Engineer: The target is a bacterial CRISPR-associated protein, or one domain of it: MSTYEIKLVSDNILKISFAAPAQNDQIVKDVNNQLKQMIENGELLGGELLKVNGPASLPVAMVIAHHVGHLYQAIACFDPKLAKYVVSIAHGDKYSIGDLIS

The starting binder is a nanobody: QVQLVESGGGSVQPGESLRLSCQASGRDSDLNIMAWYRQAPGKQRELVARISKKGKINYGDSAWGRFTISRDNTRNTVYLQMTSLNVEDTAVYYCNGRIINWDEGPRIDPYWGRGTQVTVSS

Computed backbone of the complex, before any changes:
Amino acid sequence: MSTYEIKLVSDNILKISFAAPAQNDQIVKDVNNQLKQMIENGELLGGELLKVNGPASLPVAMVIAHHVGHLYQAIACFDPKLAKYVVSIAHGDKYSIGDLIS
Amino acid sequence: QVQLVESGGGSVQPGESLRLSCQASGRDSDLNIMAWYRQAPGKQRELVARISKKGKINYGDSAWGRFTISRDNTRNTVYLQMTSLNVEDTAVYYCNGRIINWDEGPRIDPYWGRGTQVTVSS
């Protein structure tokens, strides 16, 4: 039974959610394993931008950033209040940290 | 560091089959992910099929249940069995390989072959 759900949609949107109840120490182990397997299986191939949409605790967010932060030129996380993605990691010239993306 | 060489392309008639092979060689030629892409004249390169070391397979829309990818990890070789070929399958077929570097977070290094021509015509 997984404690966290991770799904890549549209090649560039990572949809995430909590699943079976667990403490963060168990959840981050599950997230780490799932992301490793997605990368090993070729489901996460990198690119220009990854949008991340869904709830995460700080420990979970850190594990996600560790796995995707160097695969994409930029990572943007959805903010429900802004109804926009906020660029949180940027390596190239196209996006800057803090940019809002629809 | 890694060289990919395709073989098995050629000309066939509609309805016939072909088997493509791609051999990886060089230092670190034990690729994490191997794939076939194709590019028809005037079109963009598209995924045909992808296979991981552990055998997880993803097919692109163009495969349509007619193509089968497989790999031989001991020979660092990936295959594409193509059946029921039609004119729309005419393209240059490219072997692709990816090495995953896990140090300090995952990075992916892609490698491409030169391609092999497949022509389907009556």
């Amino acid at each position: 039974m997984s404690t966290y759900e991770i799904k890549l949609v549209s090649d560039n949107i990572l949809k995430i959610s909590f699943a079976a109840p667990a403490q963060n120490d168990q959840i981050v182990k599950d997230v780490n394993n799932q992301l490793k397997q997605m990368i090993e299986n070729g489901e996460l191939l990198g690119g220009e931008l990854l949008k991340v949409n869904g709830p995460a605790s700080l420990p979970v967010a850190m594990v996600i950033a560790h796995h995707v932060g160097h695969l994409y030129q930029a990572i943007a996380c959805f903010d429900p209040k802004l109804a926009k993605y906020v660029v949180s990691i940027a390596h190239g010239d196209k996006y800057s940290i803090g940019d809002l993306i629809s | 560091q890694v060289q990919l060489v395709e073989s098995g392309g050629g000309s066939v008639q509609p309805g016939e089959s072909l088997r493509l092979s791609c051999q990886a060689s060089g230092r670190d030629s034990d690729l994490n992910i191997m794939a076939w892409y194709r590019q028809a004249p005037g079109k963009q390169r598209e995924l045909v099929a992808r296979i991981s070391k552990k055998g997880k397979i993803n097919y692109g829309d163009s495969a349509w249940g007619r193509f089968t990818i497989s790999r031989d990890n001991t020979r660092n070789t990936v295959y594409l069995q193509m059946t029921s070929l039609n004119v729309e399958d005419t393209a240059v077929y490219y072997c692709n390989g990816r090495i995953i570097n896990w140090d300090e977070g995952p990075r992916i290094d892609p490698y491409w072959g030169r391609g092999t021509q497949v022509t389907v015509s009556s």

How does it sit?

Analyst: Every structure and outcome here is computed, not measured. Numbering runs sequentially along each chain, without an antibody scheme. The binder's CDR3 lies across the target's helices: I100 on target I39, W102 on target K36, I39 and E40, P106 on target I39, H66 and H67, and R107 on target H70. Binder R98 and I108 meet the target's loop residue L45, and I108 also reaches target L71. From CDR1, I33 rests on target G42. In CDR2, R50 lies against target G42 and L45 and hydrogen-bonds to the G42 backbone, while S52 and K56 touch target N41.

Engineer: Would R98->Y + I99->T bind better or worse than the start?

Analyst: About the same, by prediction, so the start remains the running best. Tyrosine covers target L45 as arginine did, and both offer leucine some nonpolar surface. Position 99 makes no lasting contact either way, and binder P106 slips off target H66.

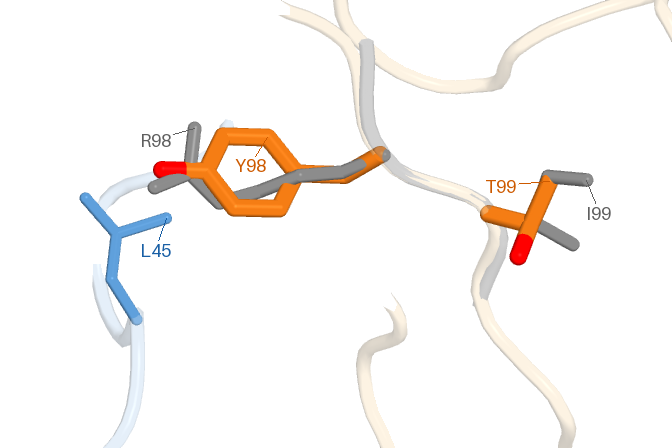
R98->Y + I99->T near target L45, with old side chains gray, new ones orange and target residues blue. Dashes in these pictures mark polar contacts in a single prediction; the discussion ignores those that don't recur across predictions.

Engineer: Would K56->Y + R98->Y make the binder better?

Analyst: Probably not; predicted binding is unchanged, and neither is kept. Y56 inherits lysine's contact with target N41, and Y98 again meets target L45. The rings find no new partners.

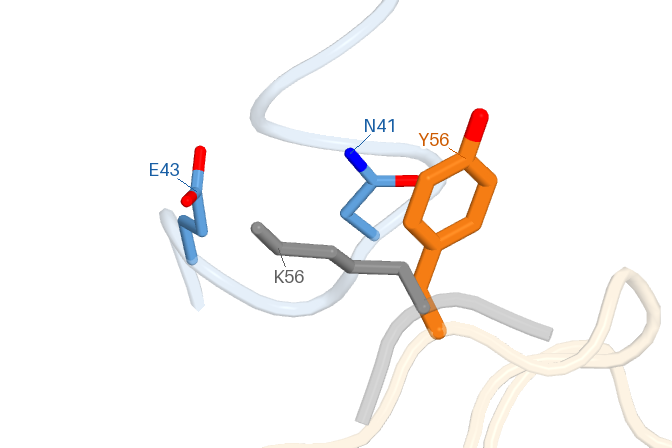
K56->Y beside target N41 and E43.

Engineer: What would you anticipate from N58->Y + G105->P?

Analyst: A large predicted decline, so both are dropped. Position 58 loses its faint touch on target N41. P105 presses on target H66 and H70, binder E104 joins it at H66, and binder P106 leaves target I39. Replacing flexible glycine with rigid proline may distort CDR3, though this step cannot separate the substitutions.

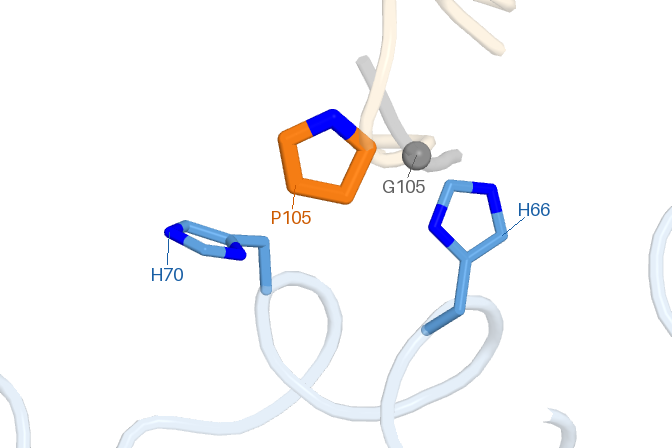
G105->P beside target H66 and H70.

Engineer: My colleague thinks N32->Y + R50->K binds more poorly than the running best. Is that true?

Analyst: Yes, far more poorly in the prediction, and it is discarded. N32 had no stable contact, while R50 engaged target G42 and L45. Lysine has less reach than arginine and tyrosine adds bulk, but the variant cannot be placed reliably, so the cause stays open.

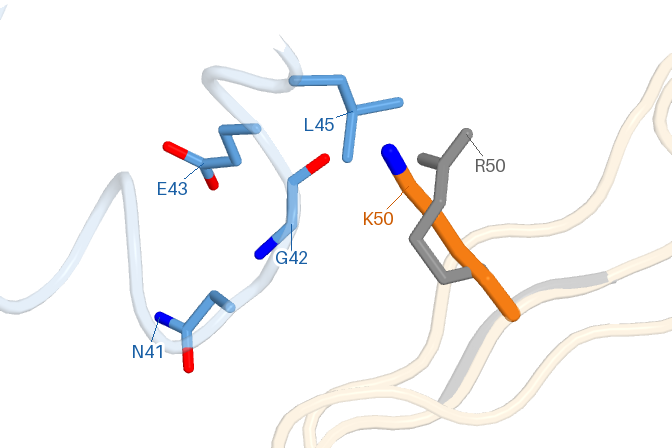
R50->K, overlaid on the earlier pose, with target N41, G42, E43 and L45.

Engineer: Does R107->Y + I108->R give the target a stronger partner?

Analyst: No, a much weaker one is predicted, and the start stands. The old side chains covered target H70, L45 and L71, whereas the variant has no dependable pose. Putting a charge between leucines is plausibly costly, although the tyrosine could contribute too.

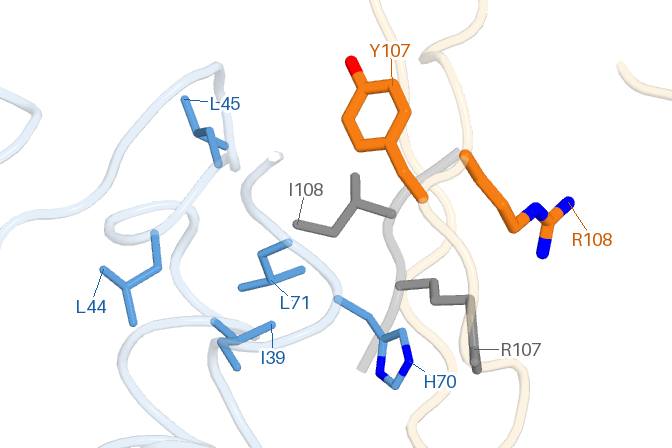
R107->Y + I108->R, overlaid on the earlier pose, near target L45, H70 and L71.

Engineer: If the running best acquires R98->Y + E104->R, which way does binding move?

Analyst: Upward, in the prediction, and both carry forward. Y98 stays on target L45, and R104 only grazes target H66 and H70, as glutamate did. Binder R107 gains a hydrogen bond to target H70, while P106 loses target H66. Since Y98 brought no gain in earlier pairings, the charge reversal is the likelier cause, perhaps acting indirectly.

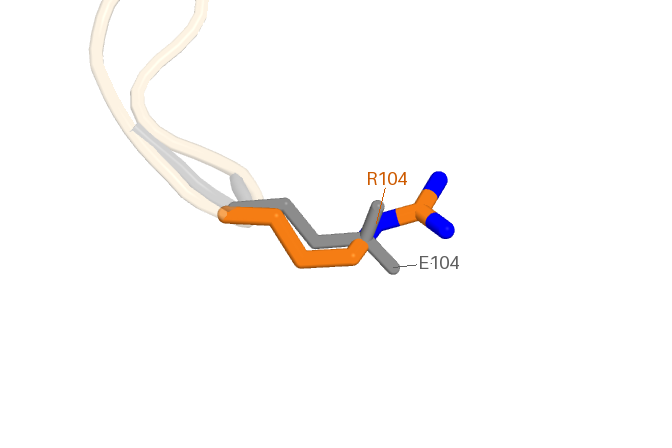
E104->R, with no target residue close enough to draw.

Engineer: Would K56->V + D109->T bind better or worse than the running best?

Analyst: Better, as modelled, and it becomes the running best. Valine sits against target N41 as lysine did, and position 109 has no steady partner before or after. The contacts do not explain the gain.

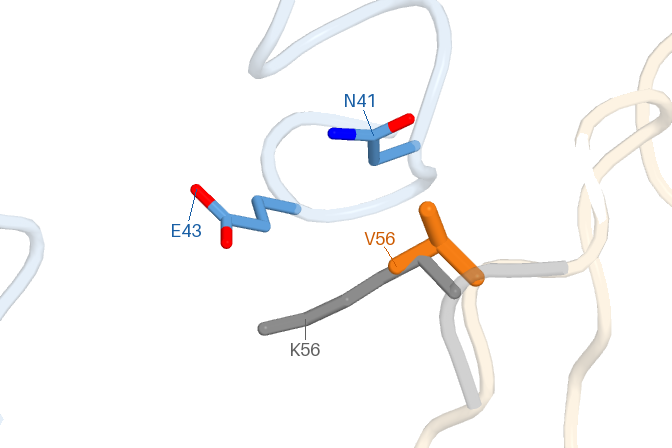
K56->V beside target N41 and E43.

Engineer: Would Y98->H + G105->P improve the binder?

Analyst: Probably not; it is predicted to be far worse and is set aside. Histidine keeps the contact with target L45. P105 moves onto target H70, binder R107 loses its hydrogen bond there, and binder I100 picks up target E40. Proline at 105 has now accompanied a steep drop twice, which suggests the loop needs glycine's freedom.

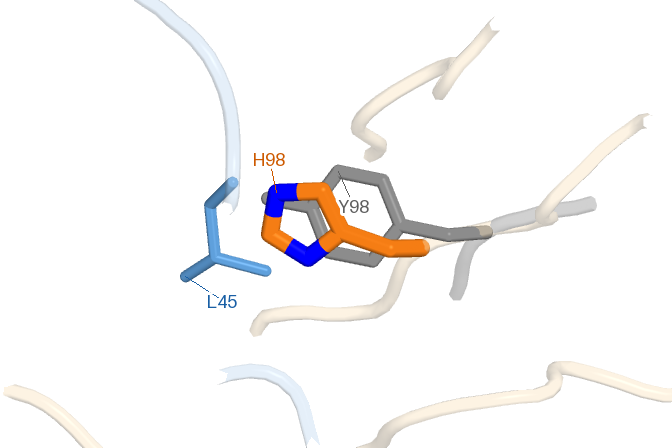
Y98->H beside target L45.

Engineer: What outcome would you expect from K54->Y + P106->D?

Analyst: A steep computed decline, so neither stays. K54 only brushed target E40, but P106 nestled against target I39 and H67. The variant's placement is uncertain. My inference is that aspartate suits this partly nonpolar spot poorly and removes proline's backbone constraint.

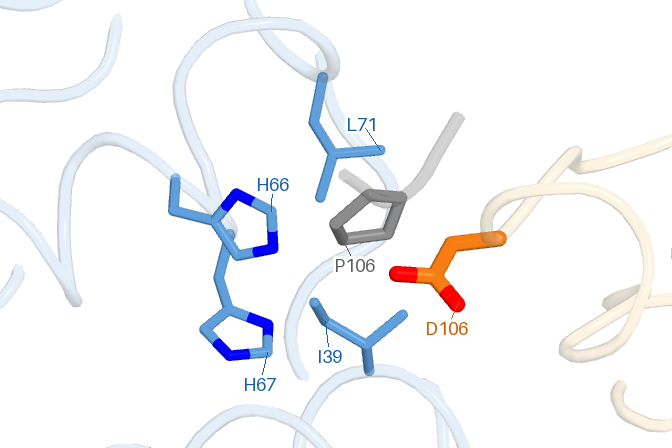
P106->D among target I39, H66, H67 and L71.

Engineer: My colleague expects R50->I + K54->R to weaken binding. Do you agree?

Analyst: No, predicted binding is comparable, and the running best is unchanged. Isoleucine keeps arginine's contact with target G42 but gives up target L45, and position 54 drifts from target E40. Arginine at 50 therefore seems replaceable, at least in this pairing.

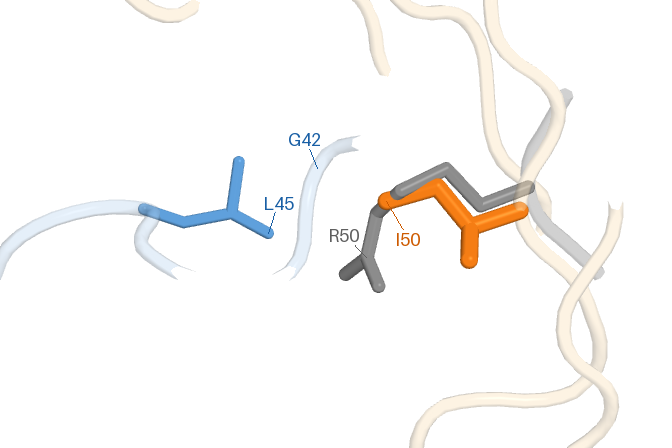
R50->I beside target G42 and L45.

Engineer: Would S52->G + N58->K make a stronger partner for the target?

Analyst: No, an equivalent one by prediction, so it is not adopted. Serine skimmed target E40 and N41, glycine skims only E40, and position 58 remains unengaged. Binder R50 regains its hydrogen bond to the target's G42 backbone while leaving L45.

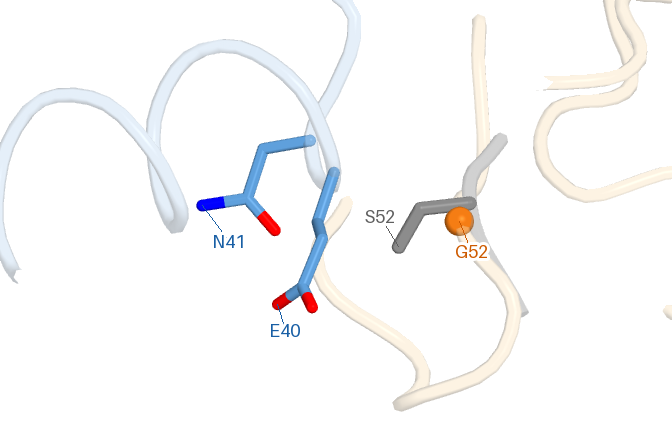
S52->G near target E40 and N41.

Engineer: Suppose the running best takes on I33->H + P106->Y. Where does binding go?

Analyst: Sharply downward, the prediction says, and both are rejected. I33 lay on target G42 and P106 on target I39 and H67, but now no trustworthy pose emerges. Tyrosine may be too large for proline's niche, or histidine too polar for position 33.

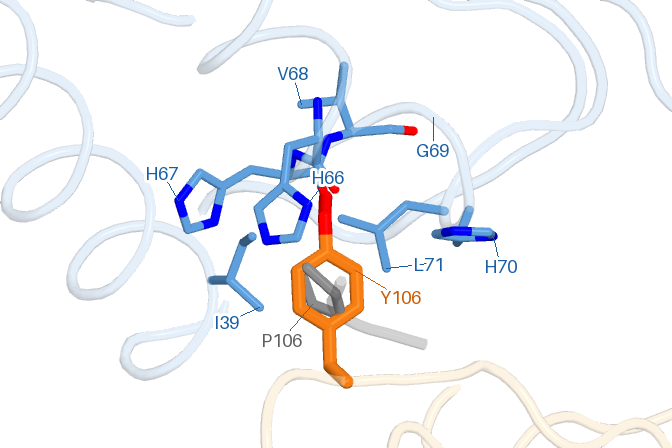
P106->Y with target residues including I39, H66, H67 and H70.

Engineer: Is I99->T + I108->L better or worse than the running best?

Analyst: Better, as computed, and both are kept. Position 99 still has no lasting contact. Leucine holds target L45 but here lacks isoleucine's contact with target L71, so added contact cannot explain the gain. T99 brought nothing alongside Y98 earlier, which hints at leucine's different shape without proving it.

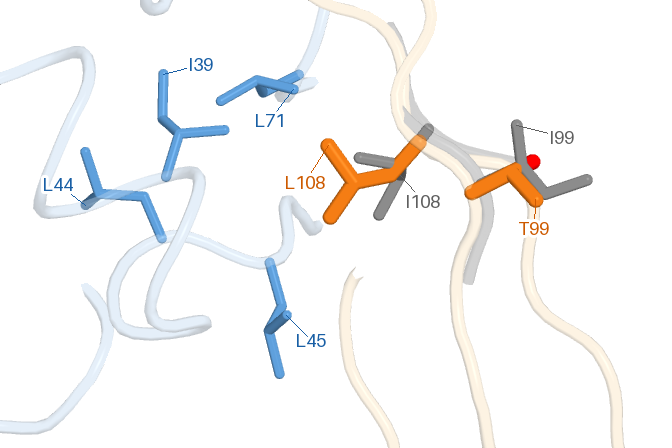
I99->T + I108->L with target I39, L44, L45 and L71.

Engineer: Would I33->F + L108->I help?

Analyst: Probably not; the prediction is far worse, so the running best holds. Phenylalanine spreads from target G42 onto E40 and N41, and I108 recovers target L71. However, binder R50 stops resting on target G42, and R107 loses its hydrogen bond to target H70. The ring may crowd its neighbours, though the reversion at 108 may share the blame.

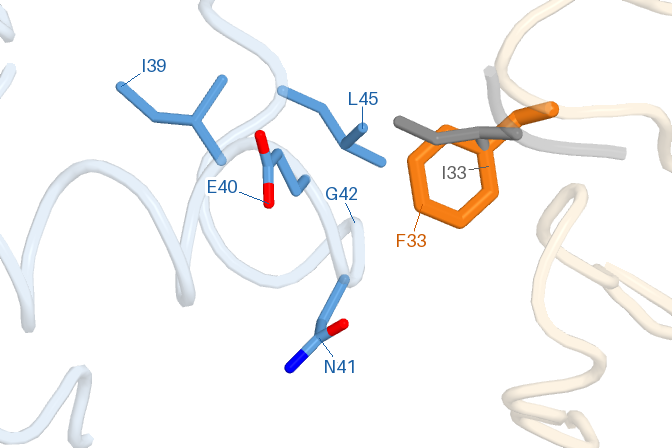
I33->F near target E40, N41 and G42.

Engineer: What do you anticipate for G105->N + P106->D?

Analyst: A large decline in modelled binding, and the pair is dropped. N105 leans on target H70, while D106 loses proline's hold on target I39 and H67. Binder R107 shifts from target H70 to L71, losing its hydrogen bond. New contacts from binder S52 to target N41 and binder I100 to target E40 apparently cannot offset the disturbed loop.

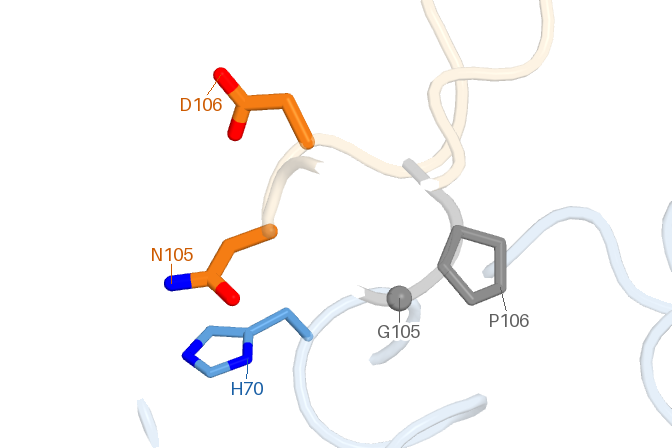
G105->N + P106->D near target H70, with the old binder overlaid on the new pose.

Engineer: Is my colleague correct that V56->Y + N101->D binds more poorly?

Analyst: No, computed binding is similar, and neither carries forward. Tyrosine keeps target N41 and adds packing and a hydrogen bond with target E43, while position 101 stays unengaged. Such a bond may merely replace one with water.

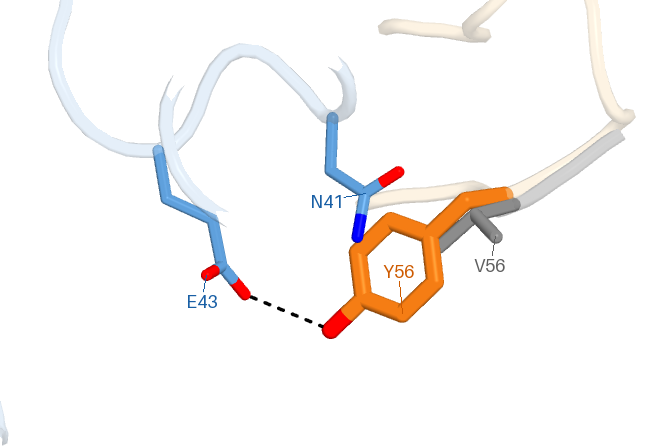
V56->Y beside target N41 and E43.

Engineer: Does N32->D + N58->K give the target a stronger partner?

Analyst: Yes, a stronger one is predicted, and it becomes the running best. D32 only grazes target E40, like asparagine, and position 58 loses a faint touch on target N41. Binder R50 gains a hydrogen bond to the target's N41 backbone. The benefit may be indirect, and neither substitution can claim it alone.

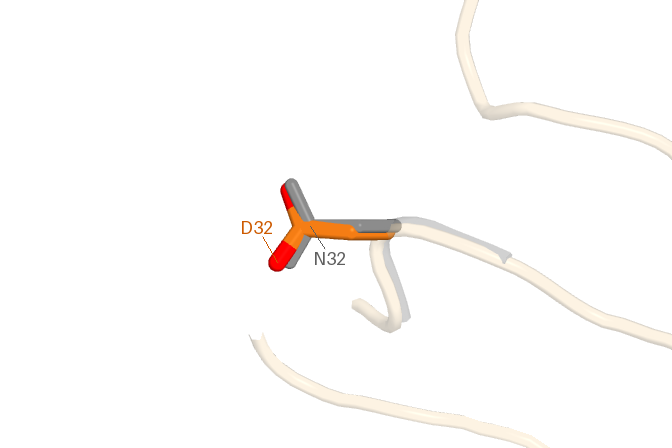
N32->D, with no target residue near enough to show.

Engineer: Which design is best overall?

Analyst: That one, predicted to bind far better than the start: QVQLVESGGGSVQPGESLRLSCQASGRDSDLDIMAWYRQAPGKQRELVARISKKGVIKYGDSAWGRFTISRDNTRNTVYLQMTSLNVEDTAVYYCNGYTINWDRGPRLTPYWGRGTQVTVSS

It carries N32->D + K56->V + N58->K + R98->Y + I99->T + E104->R + I108->L + D109->T. In its confidently modelled interface, binder K54 forms a salt bridge with target E40, L108 reaches both target L45 and L71, and R107 rests on target H70 without the hydrogen bond.

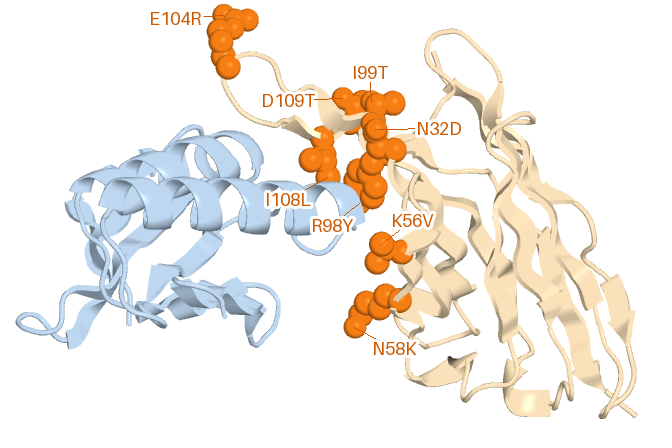
The final complex, with the target pale blue, the binder pale orange and side chains that differ from the start as orange spheres.

Engineer: So what does this target want from a binder?

Analyst: The predictions favor a largely nonpolar CDR3 face: I100 and W102 over target I39, P106 against target I39 and H67, Y98 on target L45, and L108 between target L45 and L71, with R107 along target H70. I100 and W102 are never varied, so their role rests on contacts alone, and arginine also serves at 98.

Around target E40 to G42, they favor a compact aliphatic residue at binder 33, with R50 bonding to the target backbone and K54 offering a positive charge, although I50 with R54 is tolerated. Binder 56 accepts lysine, valine or tyrosine against target N41. Each improving pair includes a substitution with little or no direct contact, so the periphery deserves attention.

They disfavor replacing binder G105 or P106, putting a ring at 33, or putting a charge at 108, though each warning comes from paired substitutions. Extra contacts alone are no sign of better predicted binding.